# Shaping a minibinder against a DUF2325 protein

Our target is a DUF2325 domain-containing protein from Nitrospinota, possibly just one domain of it: MLIVSVAIVGGLDRLRRSYEKKCQDMGYQGKVFTKRIPKLADRMTGVSGIVIFTGTVAHPMVAEATRVARMCGIPLERSHSSSVSALKRCLEGFSESEVNA

We start from this 79-residue minibinder: QEIHVPLAIAILFRRYERGELSAAELRRRGRRYARRQARRFRGAPAGASVTVDGRAYPAPEQAEEVARALEALVERLLQ

Computed backbone of the complex, before any changes:
Amino acid sequence: MLIVSVAIVGGLDRLRRSYEKKCQDMGYQGKVFTKRIPKLADRMTGVSGIVIFTGTVAHPMVAEATRVARMCGIPLERSHSSSVSALKRCLEGFSESEVNA
Amino acid sequence: QEIHVPLAIAILFRRYERGELSAAELRRRGRRYARRQARRFRGAPAGASVTVDGRAYPAPEQAEEVARALEALVERLLQ
Repeated sequence: MLIVSVAIVGGLDRLRRSYEKKCQDMGYQGKVFTKRIPKLADRMTGVSGIVIFTGTVAHPMVAEATRVARMCGIPLERSHSSSVSALKRCLEGFSESEVNA
Repeated sequence: QEIHVPLAIAILFRRYERGELSAAELRRRGRRYARRQARRFRGAPAGASVTVDGRAYPAPEQAEEVARALEALVERLLQ
């Protein structure tokens, strides 16, 4: 089947399942990273998009995710808010950007 | 079987599935996207890599291989 995956970096861990469900509802496979983990960059290789919740994220995770996006040519969206509504807007931003290019 | 696709390809394929694009138009737009990605990758810094459907292309020198992989991905979706 067709898989379009998005890494979600940061946010509130209590919203993990809500983020995953929103991604699923919009046709994405969401991969949520709310905590620092070893080799985070390796976990994001091959995703189709990256969302960073800048207001609720450890600084090293931002640097690592930004580097992966640049090095791998992956679309990146940022949001200060980490609400499910903010995630929806980020995901909509991907579609607009990719289609209009 | 799972096929991992870029967002742009997924959007184009969904339009094709809905009858909004012909197969020929999907191929044409997919090729245009592939050429654009190759151009971007040629300009990427040393150590850059691009993954297409789970296969990594770990150097900007492989930009033409990336374009061919993206075009092949469109053909797989049309099978």

Let's begin with the site. The binder's first few residues form backbone hydrogen bonds with a target strand, at Met1 and Ile3. Its first helix lies against target Leu2, Val4, Tyr28, Phe94, Ser95 and Glu98, while later segments reach target Gly46, Met71 and Gly73. Every structure here is predicted, and every outcome is computed from those structures rather than measured.

## 1. Histidine 4 to isoleucine, arginine 36 to alanine

Binder His4, in the first strand, rests on target Ile3, while Arg36, in the second helix, grazes target Glu98 and Ala101. With both replaced, predicted affinity decreases. No reliable pose emerges, and we cannot separate the two substitutions.

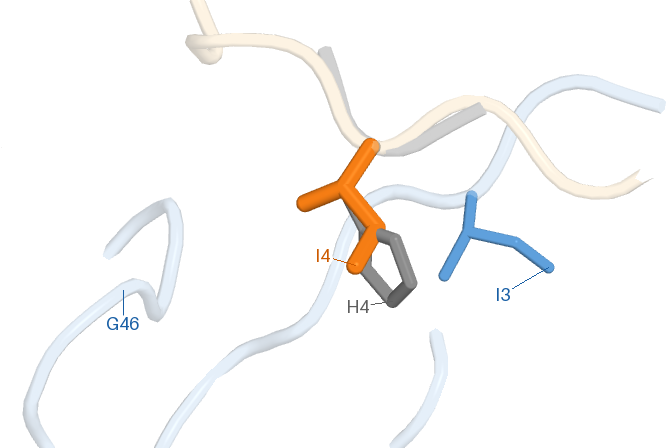
Histidine 4 (gray) to isoleucine (orange), with target Ile3 and Gly46 in blue. The close-ups each come from a single predicted structure, whose polar contacts are dashed; the text goes by what most predictions agree on, which may be fewer bonds.

## 2. Alanine 48 to lysine

Back in the starting design, loop residue Ala48 sits against target Met71. Lysine brings a predicted loss. The binder's placement becomes uncertain, perhaps because a long, charged side chain fits poorly beside that methionine.

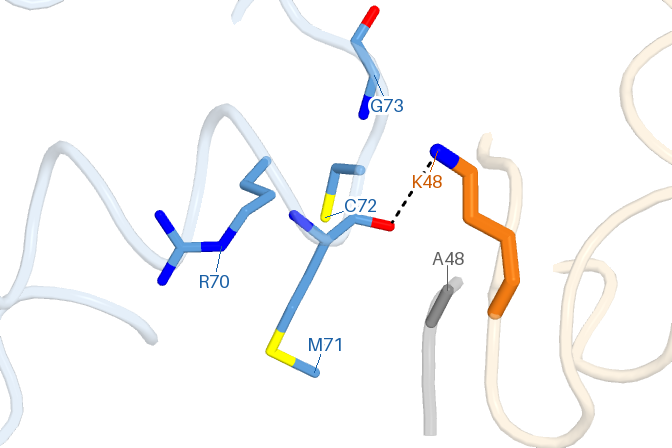
Alanine 48 to lysine, beside target Arg70 through Gly73.

## 3. Threonine 51 to leucine

Thr51, in the binder's second strand, touches target Gly46. Predicted affinity holds about steady, so we keep threonine. Leucine also reaches target Thr45, but the extra contact apparently adds little.

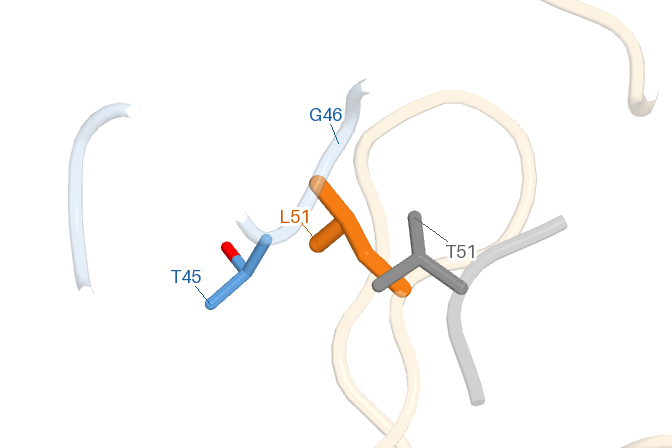
Threonine 51 to leucine, with target Thr45 and Gly46.

## 4. Valine 50 to glutamate

Next door, binder Val50 just brushes target Cys72. With glutamate, predicted affinity decreases. There is no trustworthy pose to inspect, though partly burying a charge could be the cost.

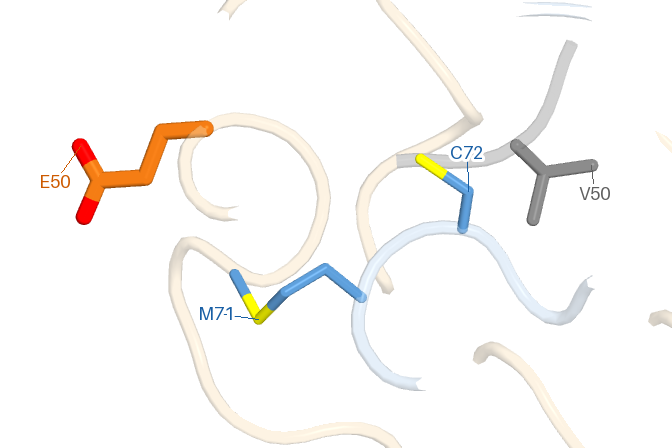
Valine 50 to glutamate, laid onto the earlier pose near target Met71 and Cys72.

## 5. Isoleucine 11 to arginine

Ile11, in the binder's first helix, leans on target Ser95. Arginine leaves predicted affinity essentially unchanged, and isoleucine stays. The arginine adds a hydrogen bond to that serine, which may merely replace one with water.

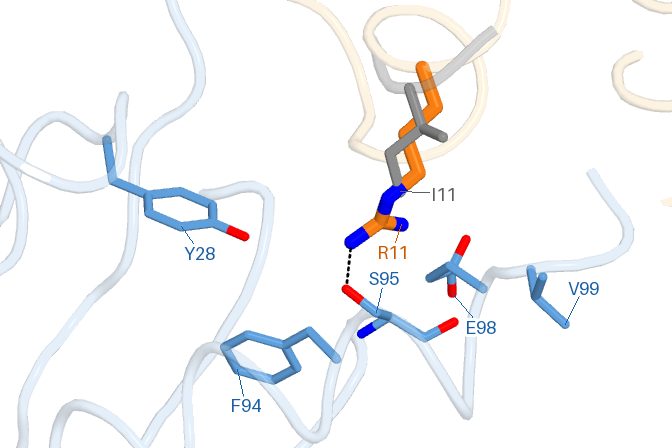
Isoleucine 11 to arginine, near target Phe94, Ser95 and Glu98.

## 6. Alanine 10 to proline

In the same helix, Ala10 lightly touches target Leu2 and Val4. The result is a predicted loss. The binder finds no convincing position, plausibly because proline, lacking a backbone amide hydrogen, distorts the helix.

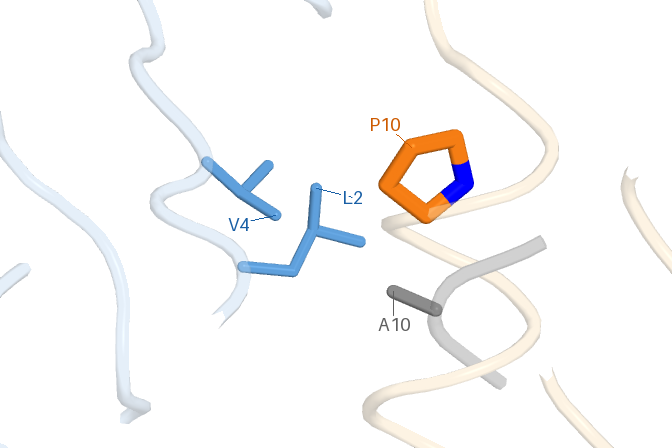
Alanine 10 to proline, with target Leu2 and Val4.

## 7. Valine 5 to methionine

Binder Val5, just past the first strand, sits against target Leu2, and its backbone hydrogen-bonds to target Ile3 and Ser48. Predicted affinity decreases with methionine. The complex is no longer well defined; a longer side chain may push those backbone partners apart.

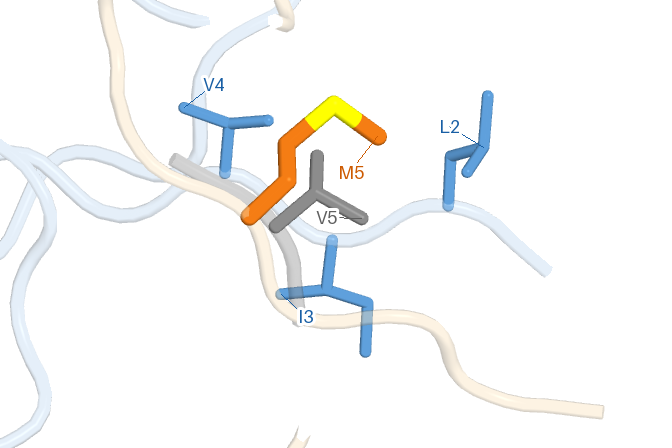
Valine 5 to methionine, beside target Leu2, Ile3 and Val4.

## 8. Phenylalanine 13 to tyrosine, serine 49 to threonine

Phe13, in the binder's first helix, contacts target Leu2, and Ser49, in its second strand, skims target Met71 and Cys72. Together the substitutions give a large predicted gain, and we carry both forward in the best design so far.

Tyr13 still meets target Leu2, and Thr49 only grazes target Cys72. The new contacts lie elsewhere: binder Arg40 hydrogen-bonds to the backbone of target Arg70, binder Phe41 meets target Cys72, and binder Thr51 reaches target Thr45. Threonine's preference for strands might steady this region, or tyrosine might adjust how the helix sits, but we cannot credit either alone.

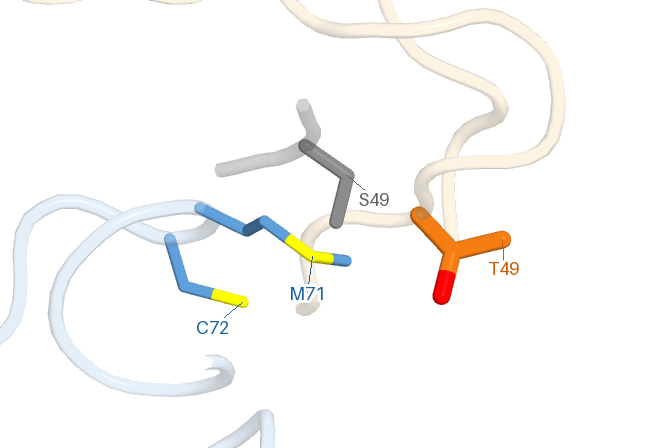
Serine 49 to threonine, with target Met71 and Cys72.

## 9. Arginine 40 to methionine

From the binder's second helix, Arg40 makes that bond to target Arg70 and lies against target Gly73. Predicted affinity decreases sharply. Methionine keeps the glycine contact, and binder Pro45 now meets target Met71, but the hydrogen bond is gone. This stretch of target backbone probably favors a donor, which methionine's side chain lacks.

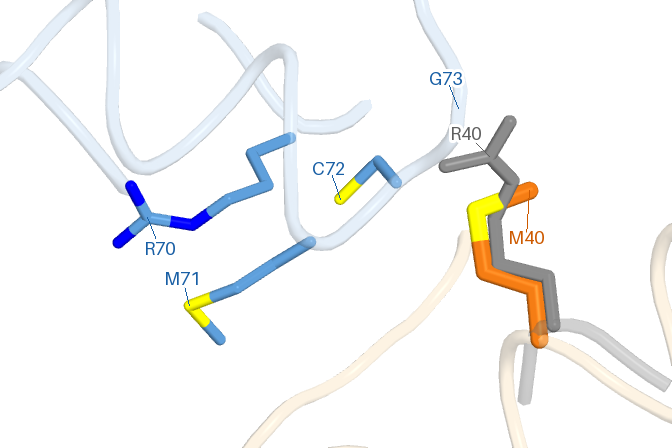
Arginine 40 to methionine, beside target Arg70 through Gly73.

## 10. Alanine 56 to arginine

Ala56, in the binder's third strand, has no consistent contact with the target. Predicted affinity increases with arginine, making this the best design so far. Arg56 reaches target Asp42 and forms a salt bridge, a plausible source of the gain.

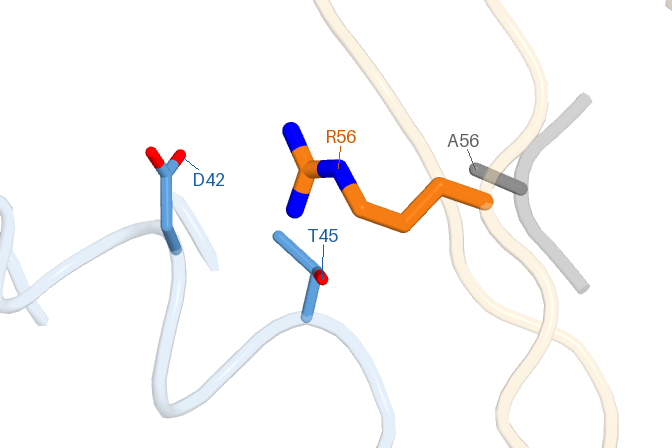
Alanine 56 to arginine, with target Asp42 and Thr45.

## 11. Glutamate 2 to aspartate

Glu2, in the binder's first strand, lies against target Ile3. Shortening it by one carbon causes a large predicted loss. Aspartate keeps the local contact, but binder Gln37 and Arg40 lose their hydrogen bonds to the target backbone at Cys72 and Arg70. Aspartate is a poorer strand former, so it may unsettle how the whole binder sits.

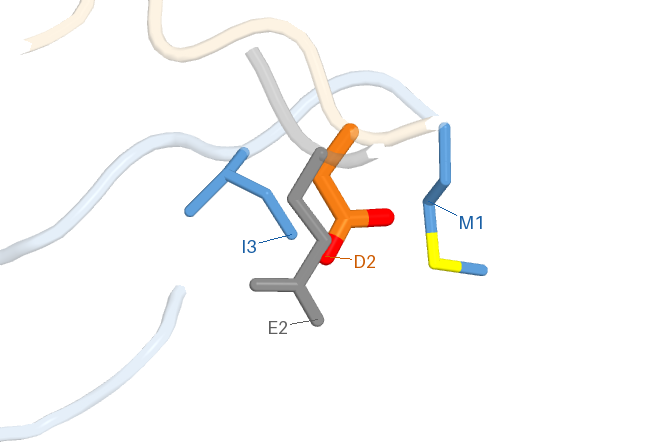
Glutamate 2 to aspartate, with target Met1 and Ile3.

## 12. Valine 5 to tyrosine, tyrosine 13 to isoleucine

Both binder residues touch target Leu2, and Val5 also makes its backbone hydrogen bonds. Here predicted affinity decreases steeply. No dependable pose remains; either substitution could disturb the packing around that leucine.

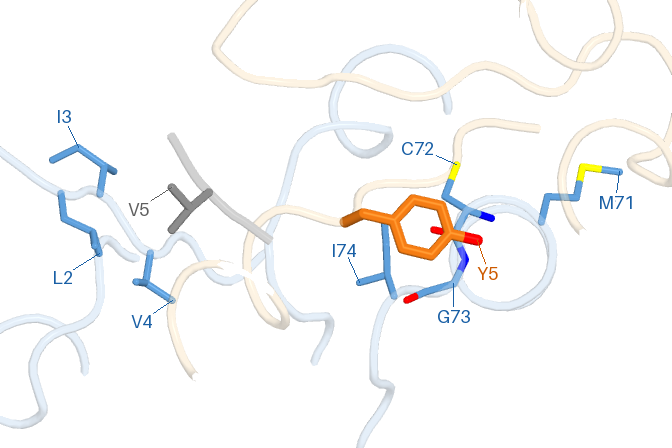
Valine 5 to tyrosine, laid onto the earlier pose near target Leu2 through Val4 and Met71 through Ile74.

## 13. Histidine 4 to methionine

Now binder His4, which rests on target Ile3, changes alone. The predicted loss is large, and the binder cannot be placed with confidence. Both designs with a nonpolar replacement here fare worse, suggesting that histidine's shape or polarity matters, although the earlier one also changes position 36.

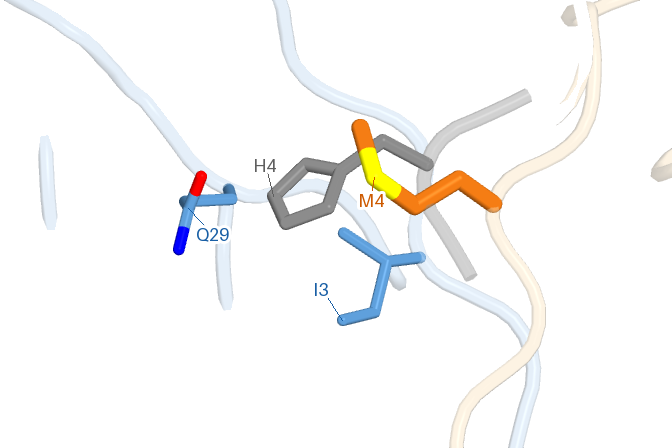
Histidine 4 to methionine, with target Ile3 and Gln29.

## 14. Arginine 29 to aspartate

Arg29, in the binder's second helix, only just reaches target Ala101. Aspartate produces a large predicted loss. It makes no lasting target contact, and the binder shifts. Binder Leu7 trades target Ser48 and Pro75 for Tyr28; binder Arg14 and Arg36 gain hydrogen bonds to the target backbone, while Gln37 loses its own. Repulsion from the target's acidic C-terminal end may be responsible.

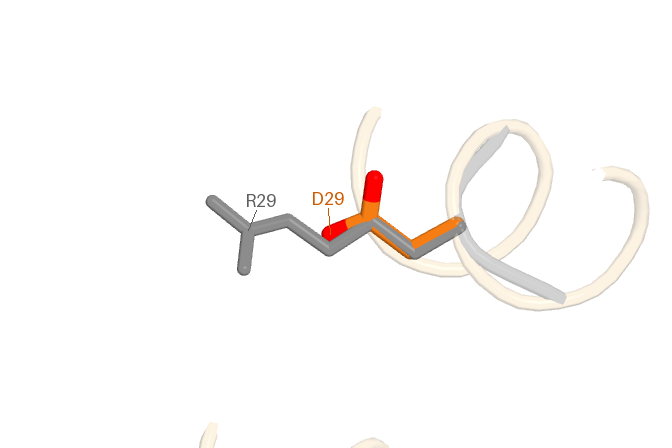
Arginine 29 to aspartate, with the old binder laid onto the new pose.

## 15. Valine 5 to tyrosine

We return to binder Val5, against target Leu2, this time leaving Tyr13 in place. Predicted affinity decreases greatly, and the pose is unresolved. So this substitution suffices for a loss. Since methionine also fares worse, space here is probably tight.

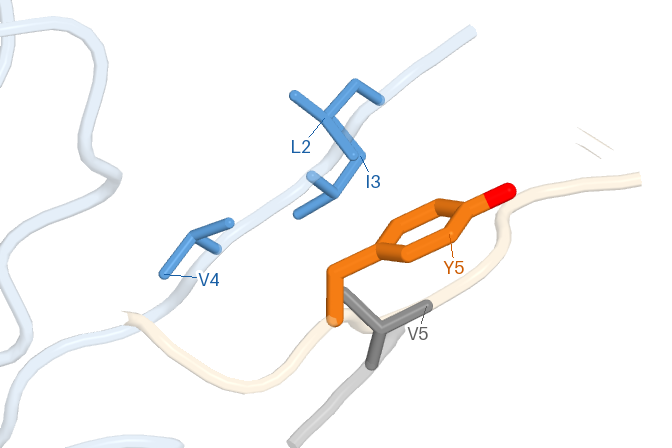
Valine 5 to tyrosine, beside target Leu2, Ile3 and Val4.

## 16. Alanine 48 to tryptophan

Binder Ala48 offers target Met71 just a methyl group. With tryptophan we see a large predicted loss. The ring spreads across target Arg67, Val68, Met71 and Cys72, but binder Gln37, Arg40 and Phe41 all lose contacts with that cysteine. Taken with the lysine result, this suggests that bulk here crowds out more useful interactions.

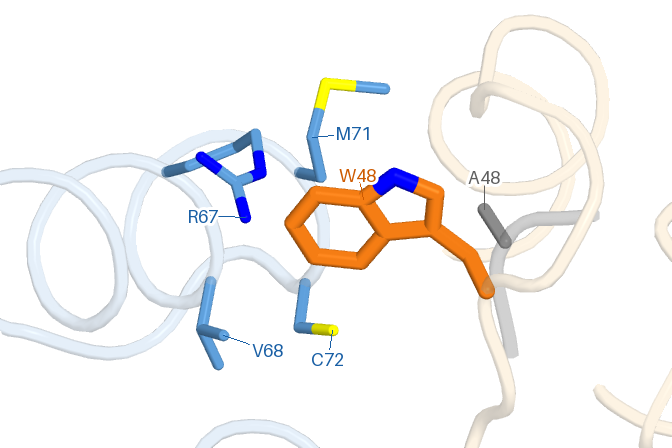
Alanine 48 to tryptophan, with target Arg67, Val68, Met71 and Cys72.

## 17. Leucine 7 to methionine

Leu7, in the binder's first helix, currently contacts target Ser48, Pro75 and Phe94. Methionine yields a predicted gain and joins the best design so far. It keeps those partners and adds target Val4, Tyr28 and Glu98, while binder Ala10 settles against target Val4. A flexible, unbranched chain probably follows this largely hydrophobic surface more closely.

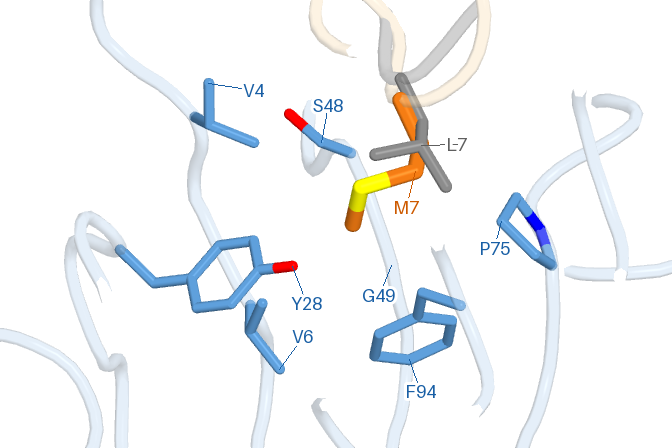
Leucine 7 to methionine, among target Val4, Tyr28, Ser48, Pro75 and Phe94.

## 18. Arginine 56 to alanine

In this background, binder Arg56 only brushes target Asp42 and Thr45. Restoring alanine leaves predicted affinity about level, so arginine stays. Alanine makes no regular target contact; binder Glu2 picks up target Met1, and binder Val50 leaves target Cys72. The earlier salt bridge seems dispensable now, a reminder that a substitution's value can depend on the rest of the design.

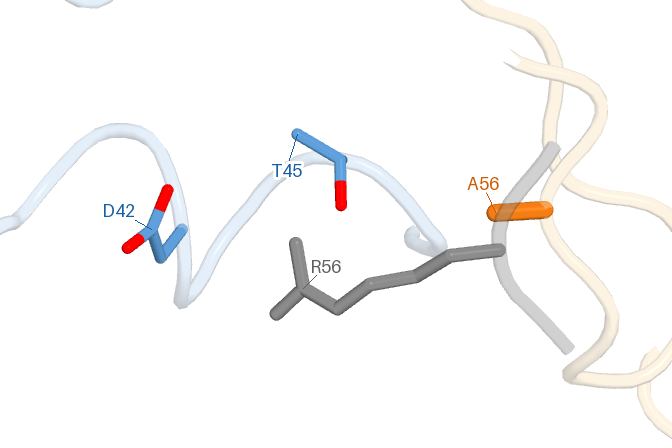
Arginine 56 to alanine, with target Asp42 and Thr45.

## 19. Proline 6 to serine

Pro6, between the binder's first strand and first helix, makes glancing contact with target Ser48. Predicted affinity decreases markedly. Serine touches that residue just as lightly, while binder Gln37 loses its hydrogen bond to target Cys72. The local contacts don't explain the loss, though proline's rigidity may help orient the helix.

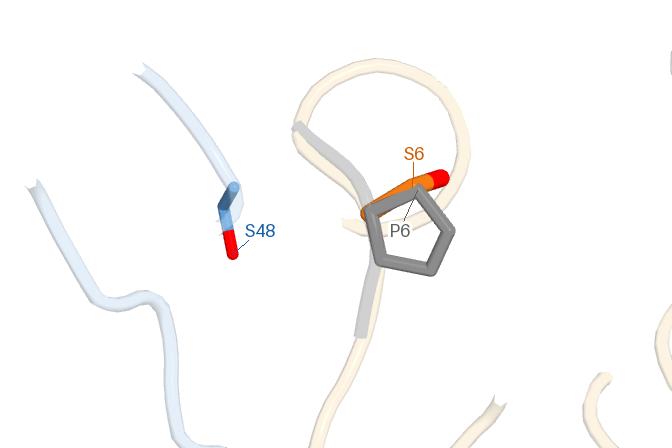
Proline 6 to serine, beside target Ser48.

## What this target wants

The best design overall is design 17: QEIHVPMAIAILYRRYERGELSAAELRRRGRRYARRQARRFRGAPAGATVTVDGRRYPAPEQAEEVARALEALVERLLQ

It carries Met7, Tyr13, Thr49 and Arg56, with a confidently modelled interface and a large predicted gain over the start.

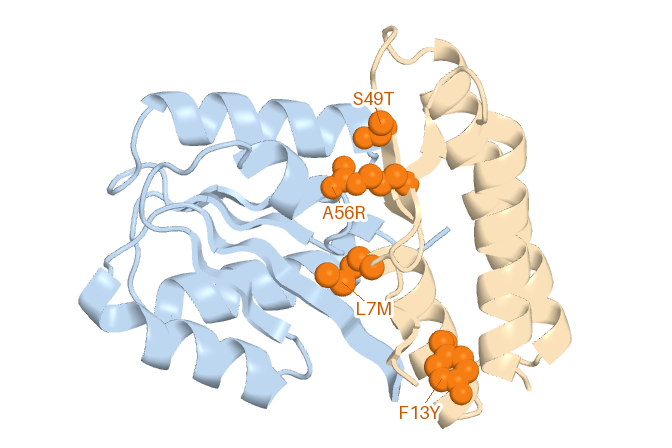
The final complex, with the target pale blue, the binder pale orange and side chains that differ from the start as orange spheres.

So what do the predictions favor? First, backbone pairing with target Met1 and Ile3, supported in the binder by glutamate at 2, histidine at 4, compact valine at 5 and rigid proline at 6. Second, a helix covering the hydrophobic patch, with flexible Met7 among target Val4, Tyr28, Pro75 and Phe94, small Ala10 nearby, and an aromatic ring at 13 on target Leu2. Tyr13 and Thr49 are supported only as a pair. Third, hydrogen-bond donors, binder Gln37 and Arg40, facing the target backbone at Cys72 and Arg70, with a small residue at 48.

Binder positions 11, 51 and, in the final background, 56 tolerate the alternatives tried. The predictions argue against bulk at 5 or 48, negative charge at 29 or 50, proline at 10, and giving up the donor at 40.